The target is a DUF6634 family protein from Paracoccaceae.

Target sequence: MIPDDELLLHLYLAAIAAAEARPTKADLADAPGLDHWRPVLTLGGVPLLWGRVSRHPRLGDALITTSPLIALDRDAGWARTFSRWYKLGVPFDTLRQVVGSEFPHNRELPEVIGFSLPNFVPIDDQDALVRLLAARIDSIRRLARHAARH

Starting minibinder sequence: MMTYEEIVRYFYRRYLRLRSSDSSDEERRRFFRDLVRAFAEMPPDEIERGFLYELRNGKEFGIDF

In silico complex, binder last:
């Protein structure tokens, strides 16, 4: 493993540890907000969040895809990516439900809201998302244990 | 069993075909479910291979976001 890969692996492990410890109140107070958010998957199998960010330290207000998603807690209203915490606001599913109820006779709009982002696919199956995140964390930890022995 | 690289290649080809044709809503939803399921059910050794690819090419995945 080359030095830059080792640094990235260490930062991944730090993000995992942070997510397991859960955010403090101060962590979330400083965090950017993410609205209309939706988990997405790259064609290479990397989970991200898509959404409208507010108060991002570098971007301000923008439509983004995040760095790799580490953990998501819908009930507590936070997400942890590789690089930072996000406060979760209105999810994409809530928007989809409202739009679908206004145009029920025309189409299956909530299921068809086109995915126009290149190389990204929505993750609507929450059980699949949970399994995918857990499997990635396990794999990252296993790789870190192997690297430490060599 | 499909390797990580075979899974990525297979779904990328399907993705390109869906984007270049007048695919139905059901075809697109099936593609989404199949892709997600494939990675969610991927064997541990192949998930690790995918993560190693991510580390080697990770400068493009938006570390600051």
């Amino acid at each position: 493993m080359i030095p830059d890969d080792e640094l990235l692996l260490h930062l991944y492990l730090a993000a995992i540890a942070a997510a397991e410890a859960r955010p403090t109140k101060a962590d979330l107070a400083d965090a950017p907000g993410l609205d209309h958010w939706r988990p997405v998957l790259t064609l290479g199998g990397v989970p991200l969040l898509w959404g409208r960010v507010s108060r991002h330290p570098r971007l301000g207000d923008a439509l983004i895809t995040t760095s790799p998603l580490i953990a998501l807690d819908r009930d507590a209203g936070w997400a942890r990516t590789f690089s930072r915490w996000y406060k979760l606001g209105v999810p994409f599913d809530t928007l989809r439900q409202v739009v679908g109820s206004e145009f029920p006779h025309n189409r299956e709009l909530p299921e068809v809201i086109g995915f126009s982002l290149p190389n990204f696919v929505p993750i609507d199956d929450q059980d699949a998302l949970v399994r995918l995140l857990a499997a990635r964390i396990d794999s990252i930890r296993r790789l870190a244990r192997h690297a430490a022995r060599h | 069993m499909m390797t990580y690289e075979e899974i990525v290649r297979y779904f990328y080809r399907r993705y390109l075909r869906l984007r270049s044709s007048d695919s139905s809503d059901e075809e697109r939803r099936r593609f989404f479910r199949d892709l997600v399921r494939a990675f969610a059910e991927m064997p541990p050794d192949e998930i690790e291979r995918g993560f190693l690819y991510e580390l080697r090419n990770g400068k493009e995945f938006g570390i600051d976001f």

All structures and binding outcomes described here are computed predictions, and none has been measured experimentally.

## Round 1: Y15L

The binder change Y15L is predicted to be neutral, and the starting design remains the parent. Y15, in the first helix, rests against target L43, and leucine keeps that contact. A smaller hydrophobic side chain apparently serves as well as the ring.

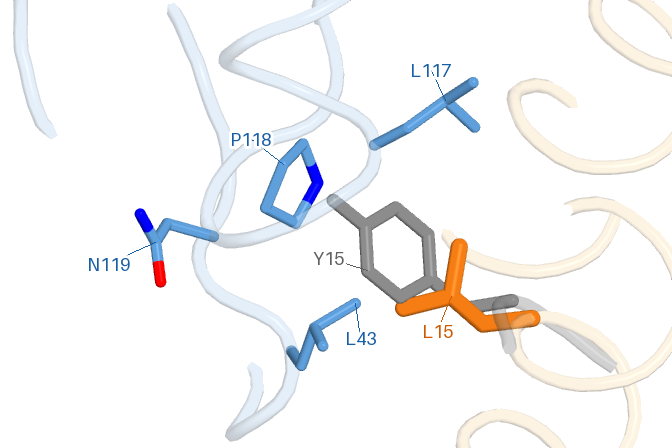
Y15L beside target L43, P118 and N119, with the old side chain in gray, the new one in orange and target residues in blue. These views use one predicted model apiece and draw its polar contacts as dashes; the description keeps to bonds found in a majority of the models.

## Round 2: F51Y

F51Y comes out far behind in the prediction. In the third helix, F51 sits among target L9, Y12, I140 and L143, whereas the tyrosine variant cannot be placed reliably. The only addition is a hydroxyl, which this largely nonpolar pocket may be unable to accommodate or hydrogen bond.

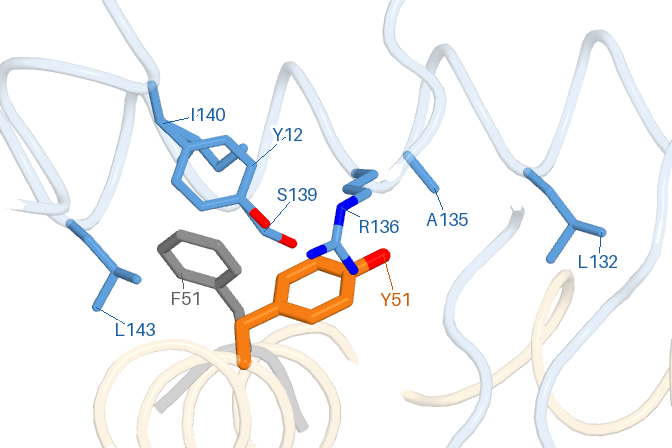
F51Y with target Y12, R136, I140 and L143.

## Round 3: F39M, P44M, E48A

The predicted effect of F39M, P44M and E48A together is strongly negative. In the parent, F39 of the second helix covers target L41, G44 and G45. In the third helix, the P44 backbone hydrogen bonds to target R142, and E48 forms a salt bridge with the same arginine. The variant has no dependable binding mode, so the loss cannot be traced to one change.

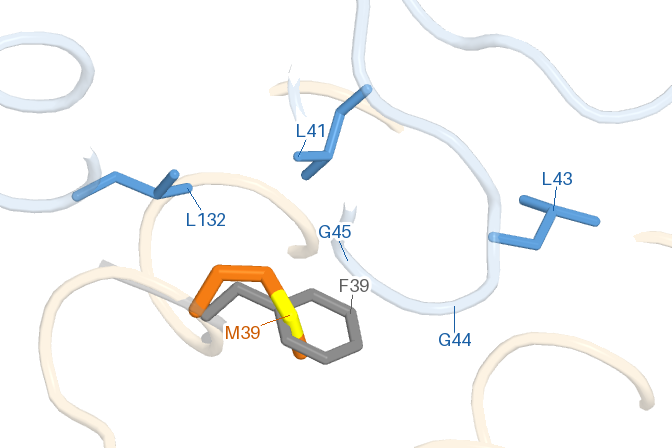
F39M laid onto the parent's pose, near target L41, G44 and G45.

## Round 4: A40G, L55V, F65L

With A40G, L55V and F65L, the modelled interaction gets much weaker. The binder adopts a different pose, and position 40 leaves target A128. V55 only grazes target L8, where leucine met both L8 and Y12. At the binder's tail, L65 lies against target F82, abandoning the contacts of F65 with L59 and T66 and its backbone hydrogen bonds. Lost bulk and a helix loosened by glycine could both contribute.

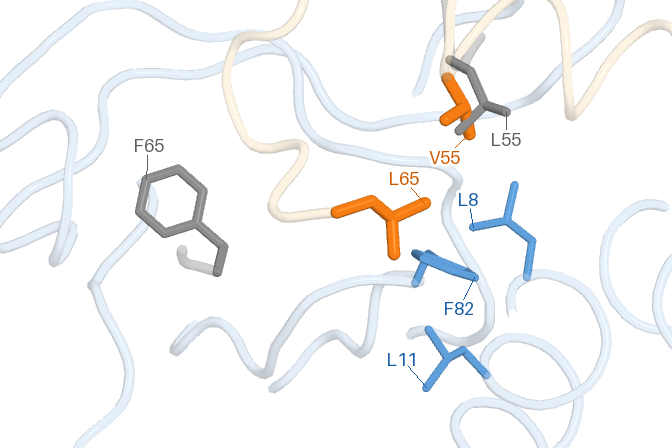
F65L and L55V near target L8, L11 and F82, with the old binder laid onto the new pose.

## Round 5: Y15V

Y15V leaves the prediction essentially unchanged, and the parent stays. Valine keeps the contact with target L43 and also touches P118. As in round 1, a modest hydrophobic group seems sufficient here.

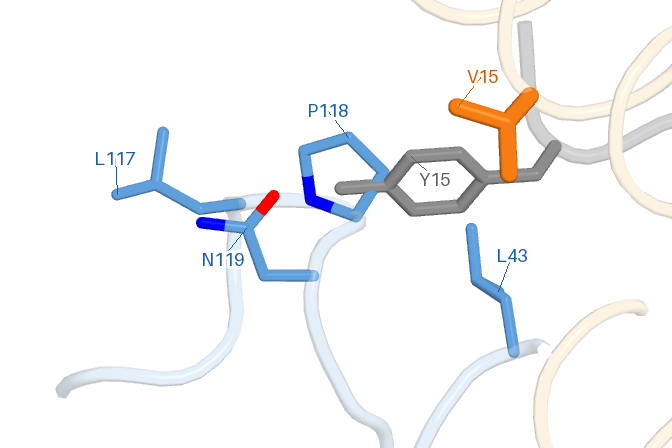
Y15V with target L43, L117, P118 and N119.

## Round 6: R19N, F51H, F61Y

Combining R19N, F51H and F61Y is predicted to be highly deleterious. H51 lies against target R136 and S139 instead of the hydrophobic pocket. Position 19 loses a marginal contact with target P118, and position 61 loses target P68. The pose shifts, taking binder F32 and L35 off target V121. The more polar ring at 51 is a plausible cause, though it is not tested alone.

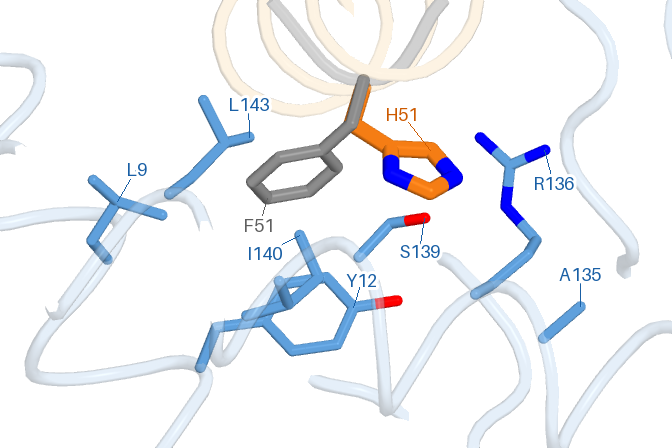
F51H with target Y12, R136, S139 and I140.

## Round 7: I63A

For I63A, the predicted effect is negligible, and the change is not kept. I63, in the terminal loop, only brushes target S67, while A63 makes a backbone hydrogen bond to target R58. The isoleucine side chain probably contributes little in this parent.

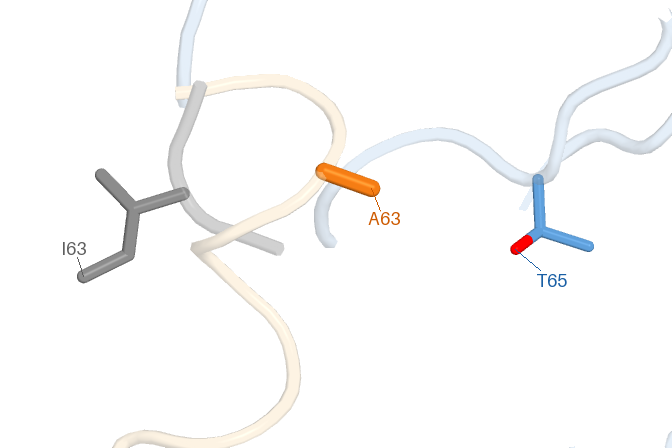
I63A near target T65, with the old binder laid onto the new pose.

## Round 8: F51M, L55S, I63T

The variant carrying F51M, L55S and I63T falls far behind in the prediction. M51 touches target R136 and I140 but misses L9, Y12 and L143. S55 trades contact with target L8 and Y12 for a hydrogen bond to D5, and the T63 backbone bonds to target R58 and T65. These polar gains seem unable to repay the hydrophobic packing lost along the third helix.

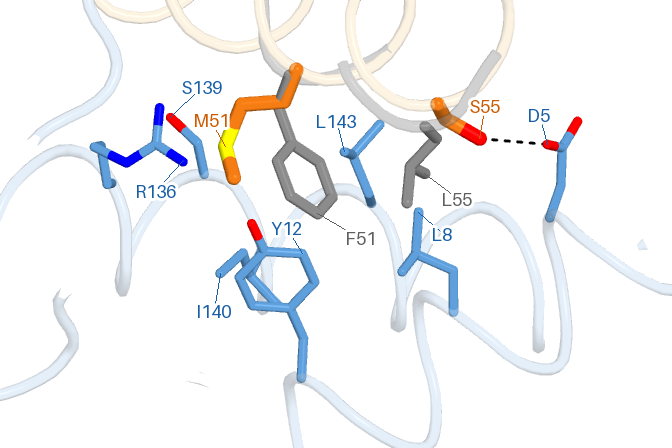
F51M and L55S with target D5, L8, Y12 and I140.

## Round 9: F65N

F65N is predicted to be beneficial, and this variant becomes the parent. F65 lay against target L59 and T66, with backbone hydrogen bonds to S67, T81 and S83. Asparagine gives up L59 and T81 but keeps the others, adding hydrogen bonds to target R58 and the backbones of T65 and S67. A small amide probably suits this polar stretch better than a ring does. A salt bridge from binder R56 to target D5 also appears, but it arose in the neutral rounds 1 and 7 too, so it is an unlikely explanation.

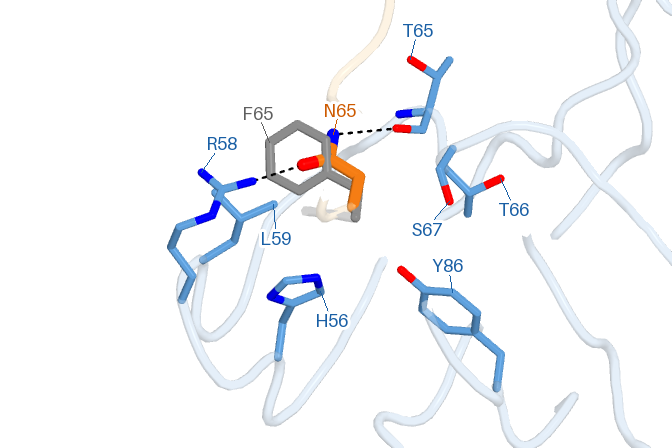
F65N with target R58, L59, T65, T66 and S67.

## Round 10: F39T

F39T makes the modelled interaction much weaker. The pose shifts, and T39 leaves target L41, G44 and G45 for A135, R136, S139 and R142. Binder L35 and V36 also lose target V121 and I123. Glycines leave room for a broad ring to lie against the backbone, and threonine is probably too small to hold the helix there.

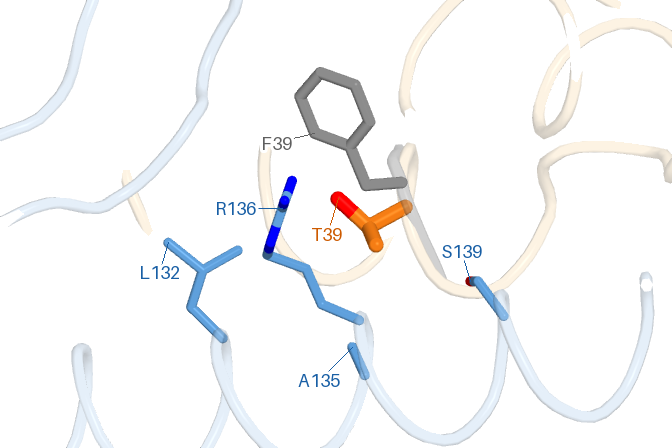
F39T near target A135, R136 and S139, with the old binder laid onto the new pose.

## Round 11: F32H, L35S, V36I

Together, F32H, L35S and V36I come out behind in the prediction. All lie in the second helix. H32 retains the contacts of phenylalanine with target V121 and P122, and I36 keeps I123 while adding V121. S35, however, scarcely reaches V121, against which leucine sat. This nonpolar loop may be poorly matched by the polar replacements, although their effects cannot be separated.

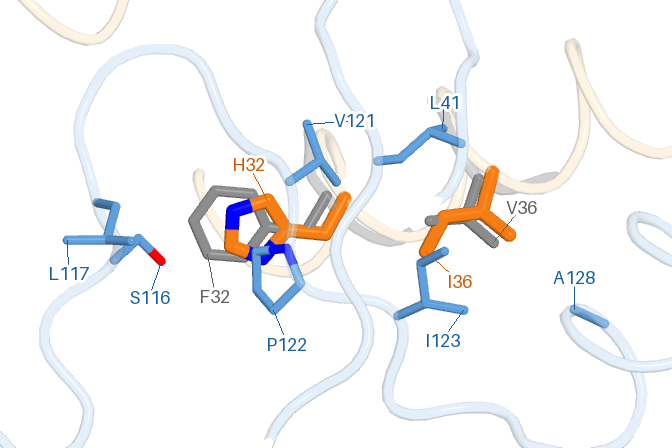
V36I and F32H with target V121, P122 and I123.

## Round 12: F51T, L55K, I63Q

The predicted effect of F51T, L55K and I63Q is sharply negative, and no reliable complex emerges. In the parent, F51 meets target Y12, I140 and L143, L55 meets L8 and Y12, and I63 now rests on F82. Each change puts a polar or charged group at a hydrophobic contact, which may explain the combined loss.

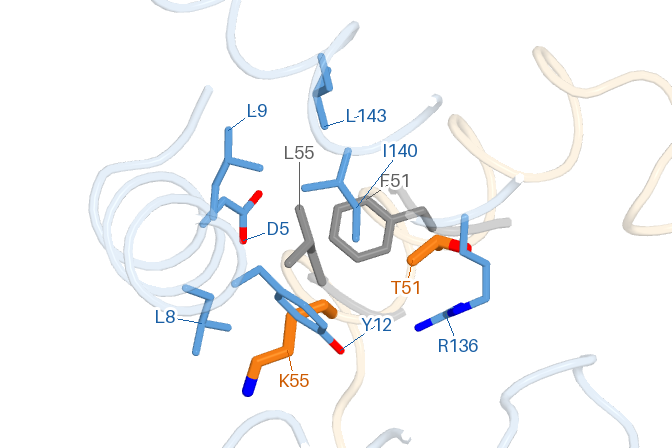
L55K and F51T laid onto the parent's pose, near target L8, Y12, I140 and L143.

## Round 13: F51I

F51I is predicted to be neutral, so the parent is retained. Isoleucine loses target Y12 but holds I140 and L143 and adds R136 and S139. Set beside round 2, this suggests that nonpolar character and fit matter more here than aromaticity.

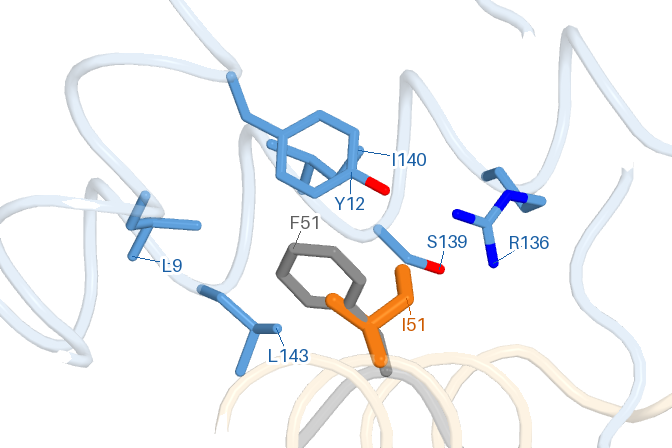
F51I with target Y12, S139, I140 and L143.

## Round 14: R19M, F51Y, L55R

R19M, F51Y and L55R put the design far behind in the prediction. In a different pose, Y51 touches target L8 and Y12 but loses I140 and L143, and R55 retains only L8. M19 skims target Q97 and V99, where arginine had no lasting partner. F51Y alone was very damaging in round 2 and may suffice to explain this result.

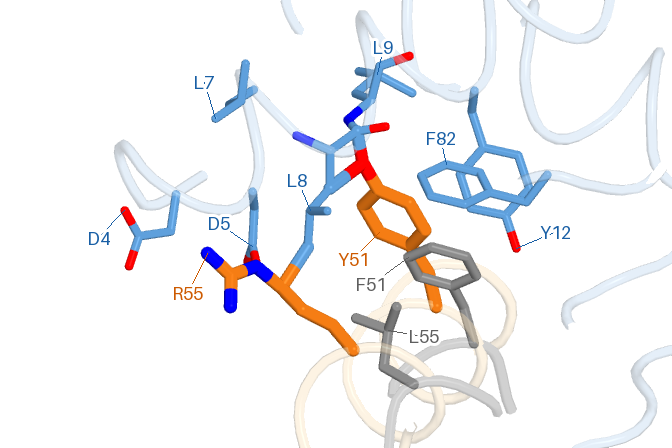
F51Y and L55R near target L8, L9 and Y12, with the old binder laid onto the new pose.

## Round 15: Y4S

With Y4S, the modelled interaction weakens greatly. Y4, in the first helix, lies against target G44 and hydrogen bonds to its backbone. Serine still touches G44 but loses the bond, and the pose shifts, pulling binder F32 off target V121 and P122. The reach of tyrosine appears to help fix the binder's position.

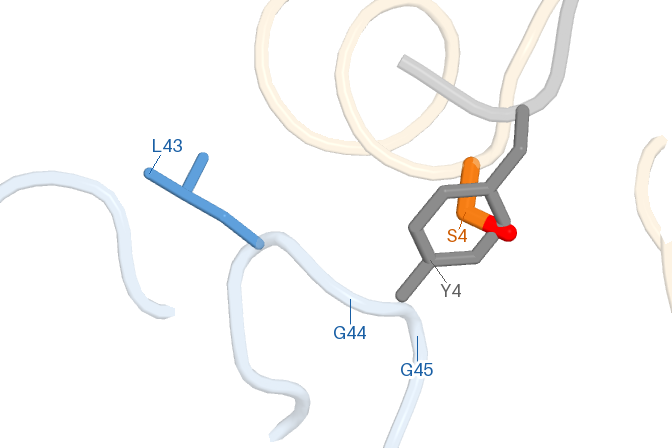
Y4S near target L43, G44 and G45, with the old binder laid onto the new pose.

## Round 16: A40E, P44I, F51H

The combination of A40E, P44I and F51H is predicted to be strongly deleterious. The parent's A40 sits against target A128, P44 lightly touches S139 and R142, and F51 fills its pocket, but the variant finds no convincing placement. Glutamate may crowd A128, and histidine at 51 again accompanies a large loss, though neither is isolated.

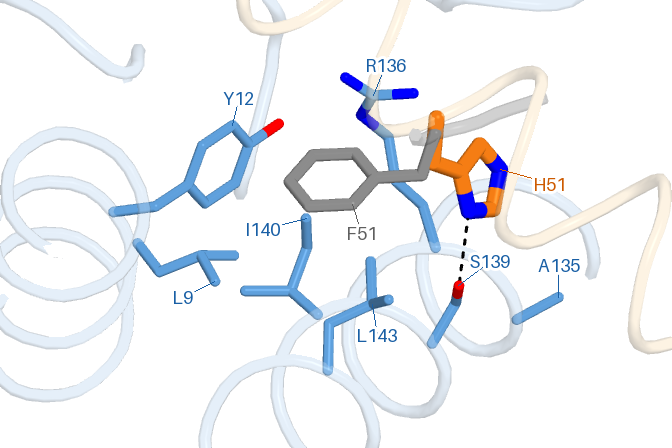
F51H with target L9, Y12, I140 and L143.

## Round 17: R28D, F31Y, F39Y

R28D, F31Y and F39Y have a large negative effect in the prediction. In the parent's second helix, R28 hydrogen bonds to the backbone of target H105, F31 touches V121, and F39 covers L41, G44 and G45. The variant's pose is too uncertain to show whether the charge reversal or either new hydroxyl is responsible.

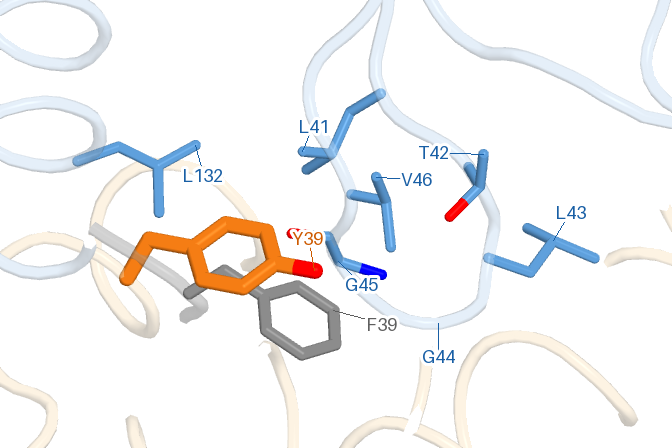
F39Y laid onto the parent's pose, near target L41, L43, G44 and G45.

## Round 18: R19A, D25H, E48R

The modelled interaction is far weaker after R19A, D25H and E48R. Position 19 has no persistent contact before or after, and H25 loses the contact of aspartate with target H105. In a different pose, R48 lies against target L143, and the salt bridge with R142 is gone. Repulsion between the arginines is a reasonable, but unisolated, explanation.

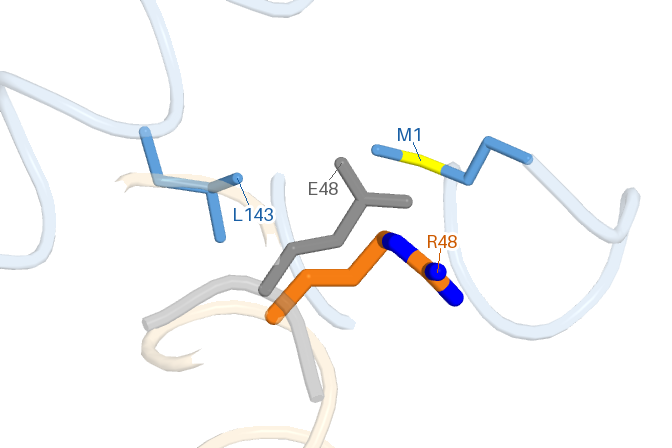
E48R near target M1 and L143, with the old binder laid onto the new pose.

## Round 19: F39Y, I47V, I63L

F39Y, I47V and I63L come out ahead in the prediction, and all are carried forward. Y39 keeps target L41, G44 and G45, adds contact with L43 and hydrogen bonds to its backbone. V47 retains target A135 but loses R136, and L63 rests on target F82 as isoleucine did. The new hydrogen bond is an attractive explanation, but the credit belongs to the set. The result also suggests that the loss in round 17 involved R28D or F31Y.

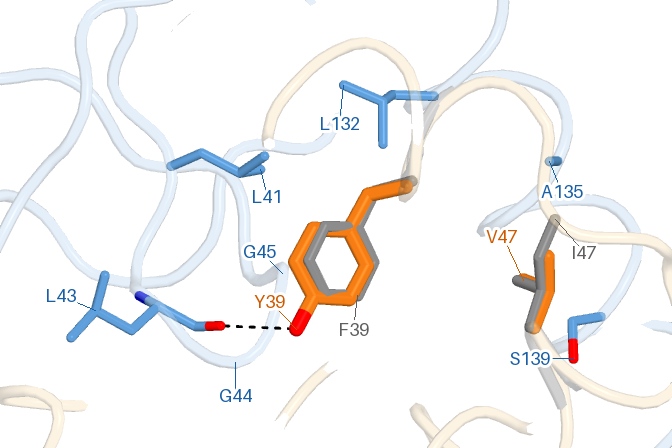
F39Y and I47V with target L41, L43, G44 and A135.

## What the predictions favor

The best design is that of round 19, which carries F39Y, I47V, I63L and F65N. It comes out ahead of the starting design, with a confidently modelled interface.

Final sequence: MMTYEEIVRYFYRRYLRLRSSDSSDEERRRFFRDLVRAYAEMPPDEVERGFLYELRNGKEFGLDN

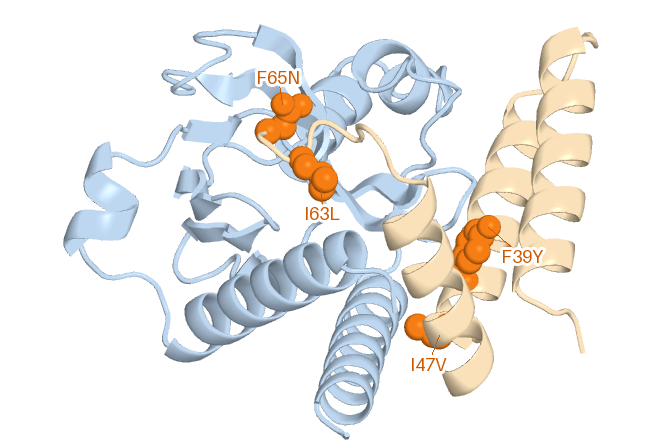
The final complex, with the target in pale blue, the binder in pale orange and side chains that differ from the start as orange spheres.

The predictions favor aromatic side chains against the target's L41 to G45 segment. Binder Y4 and Y39 both hydrogen bond to its backbone, and small polar replacements at either position are very costly. Position 15 is more permissive, accepting tyrosine, leucine or valine beside target L43.

Hydrophobic packing carries much of the remaining interface. Binder F32, L35 and V36 cover target V121 to I123, and L55 meets target L8 and Y12. Position 51 needs a well-fitting nonpolar group against target I140 and L143: phenylalanine and isoleucine perform alike, while tyrosine should be avoided. Histidine, threonine and methionine at 51, like valine, serine, lysine and arginine at 55, appear only in combinations that fall far behind.

Polar side chains are favored where the target offers partners. Asparagine at binder position 65 is preferred to phenylalanine beside target R58 and T65 to S67. The salt bridge from binder E48 to target R142 also seems worth preserving, although it is never removed alone. In general, the predictions favor hydrogen bonds that add to the hydrophobic core of the interface and disfavor those gained at its expense.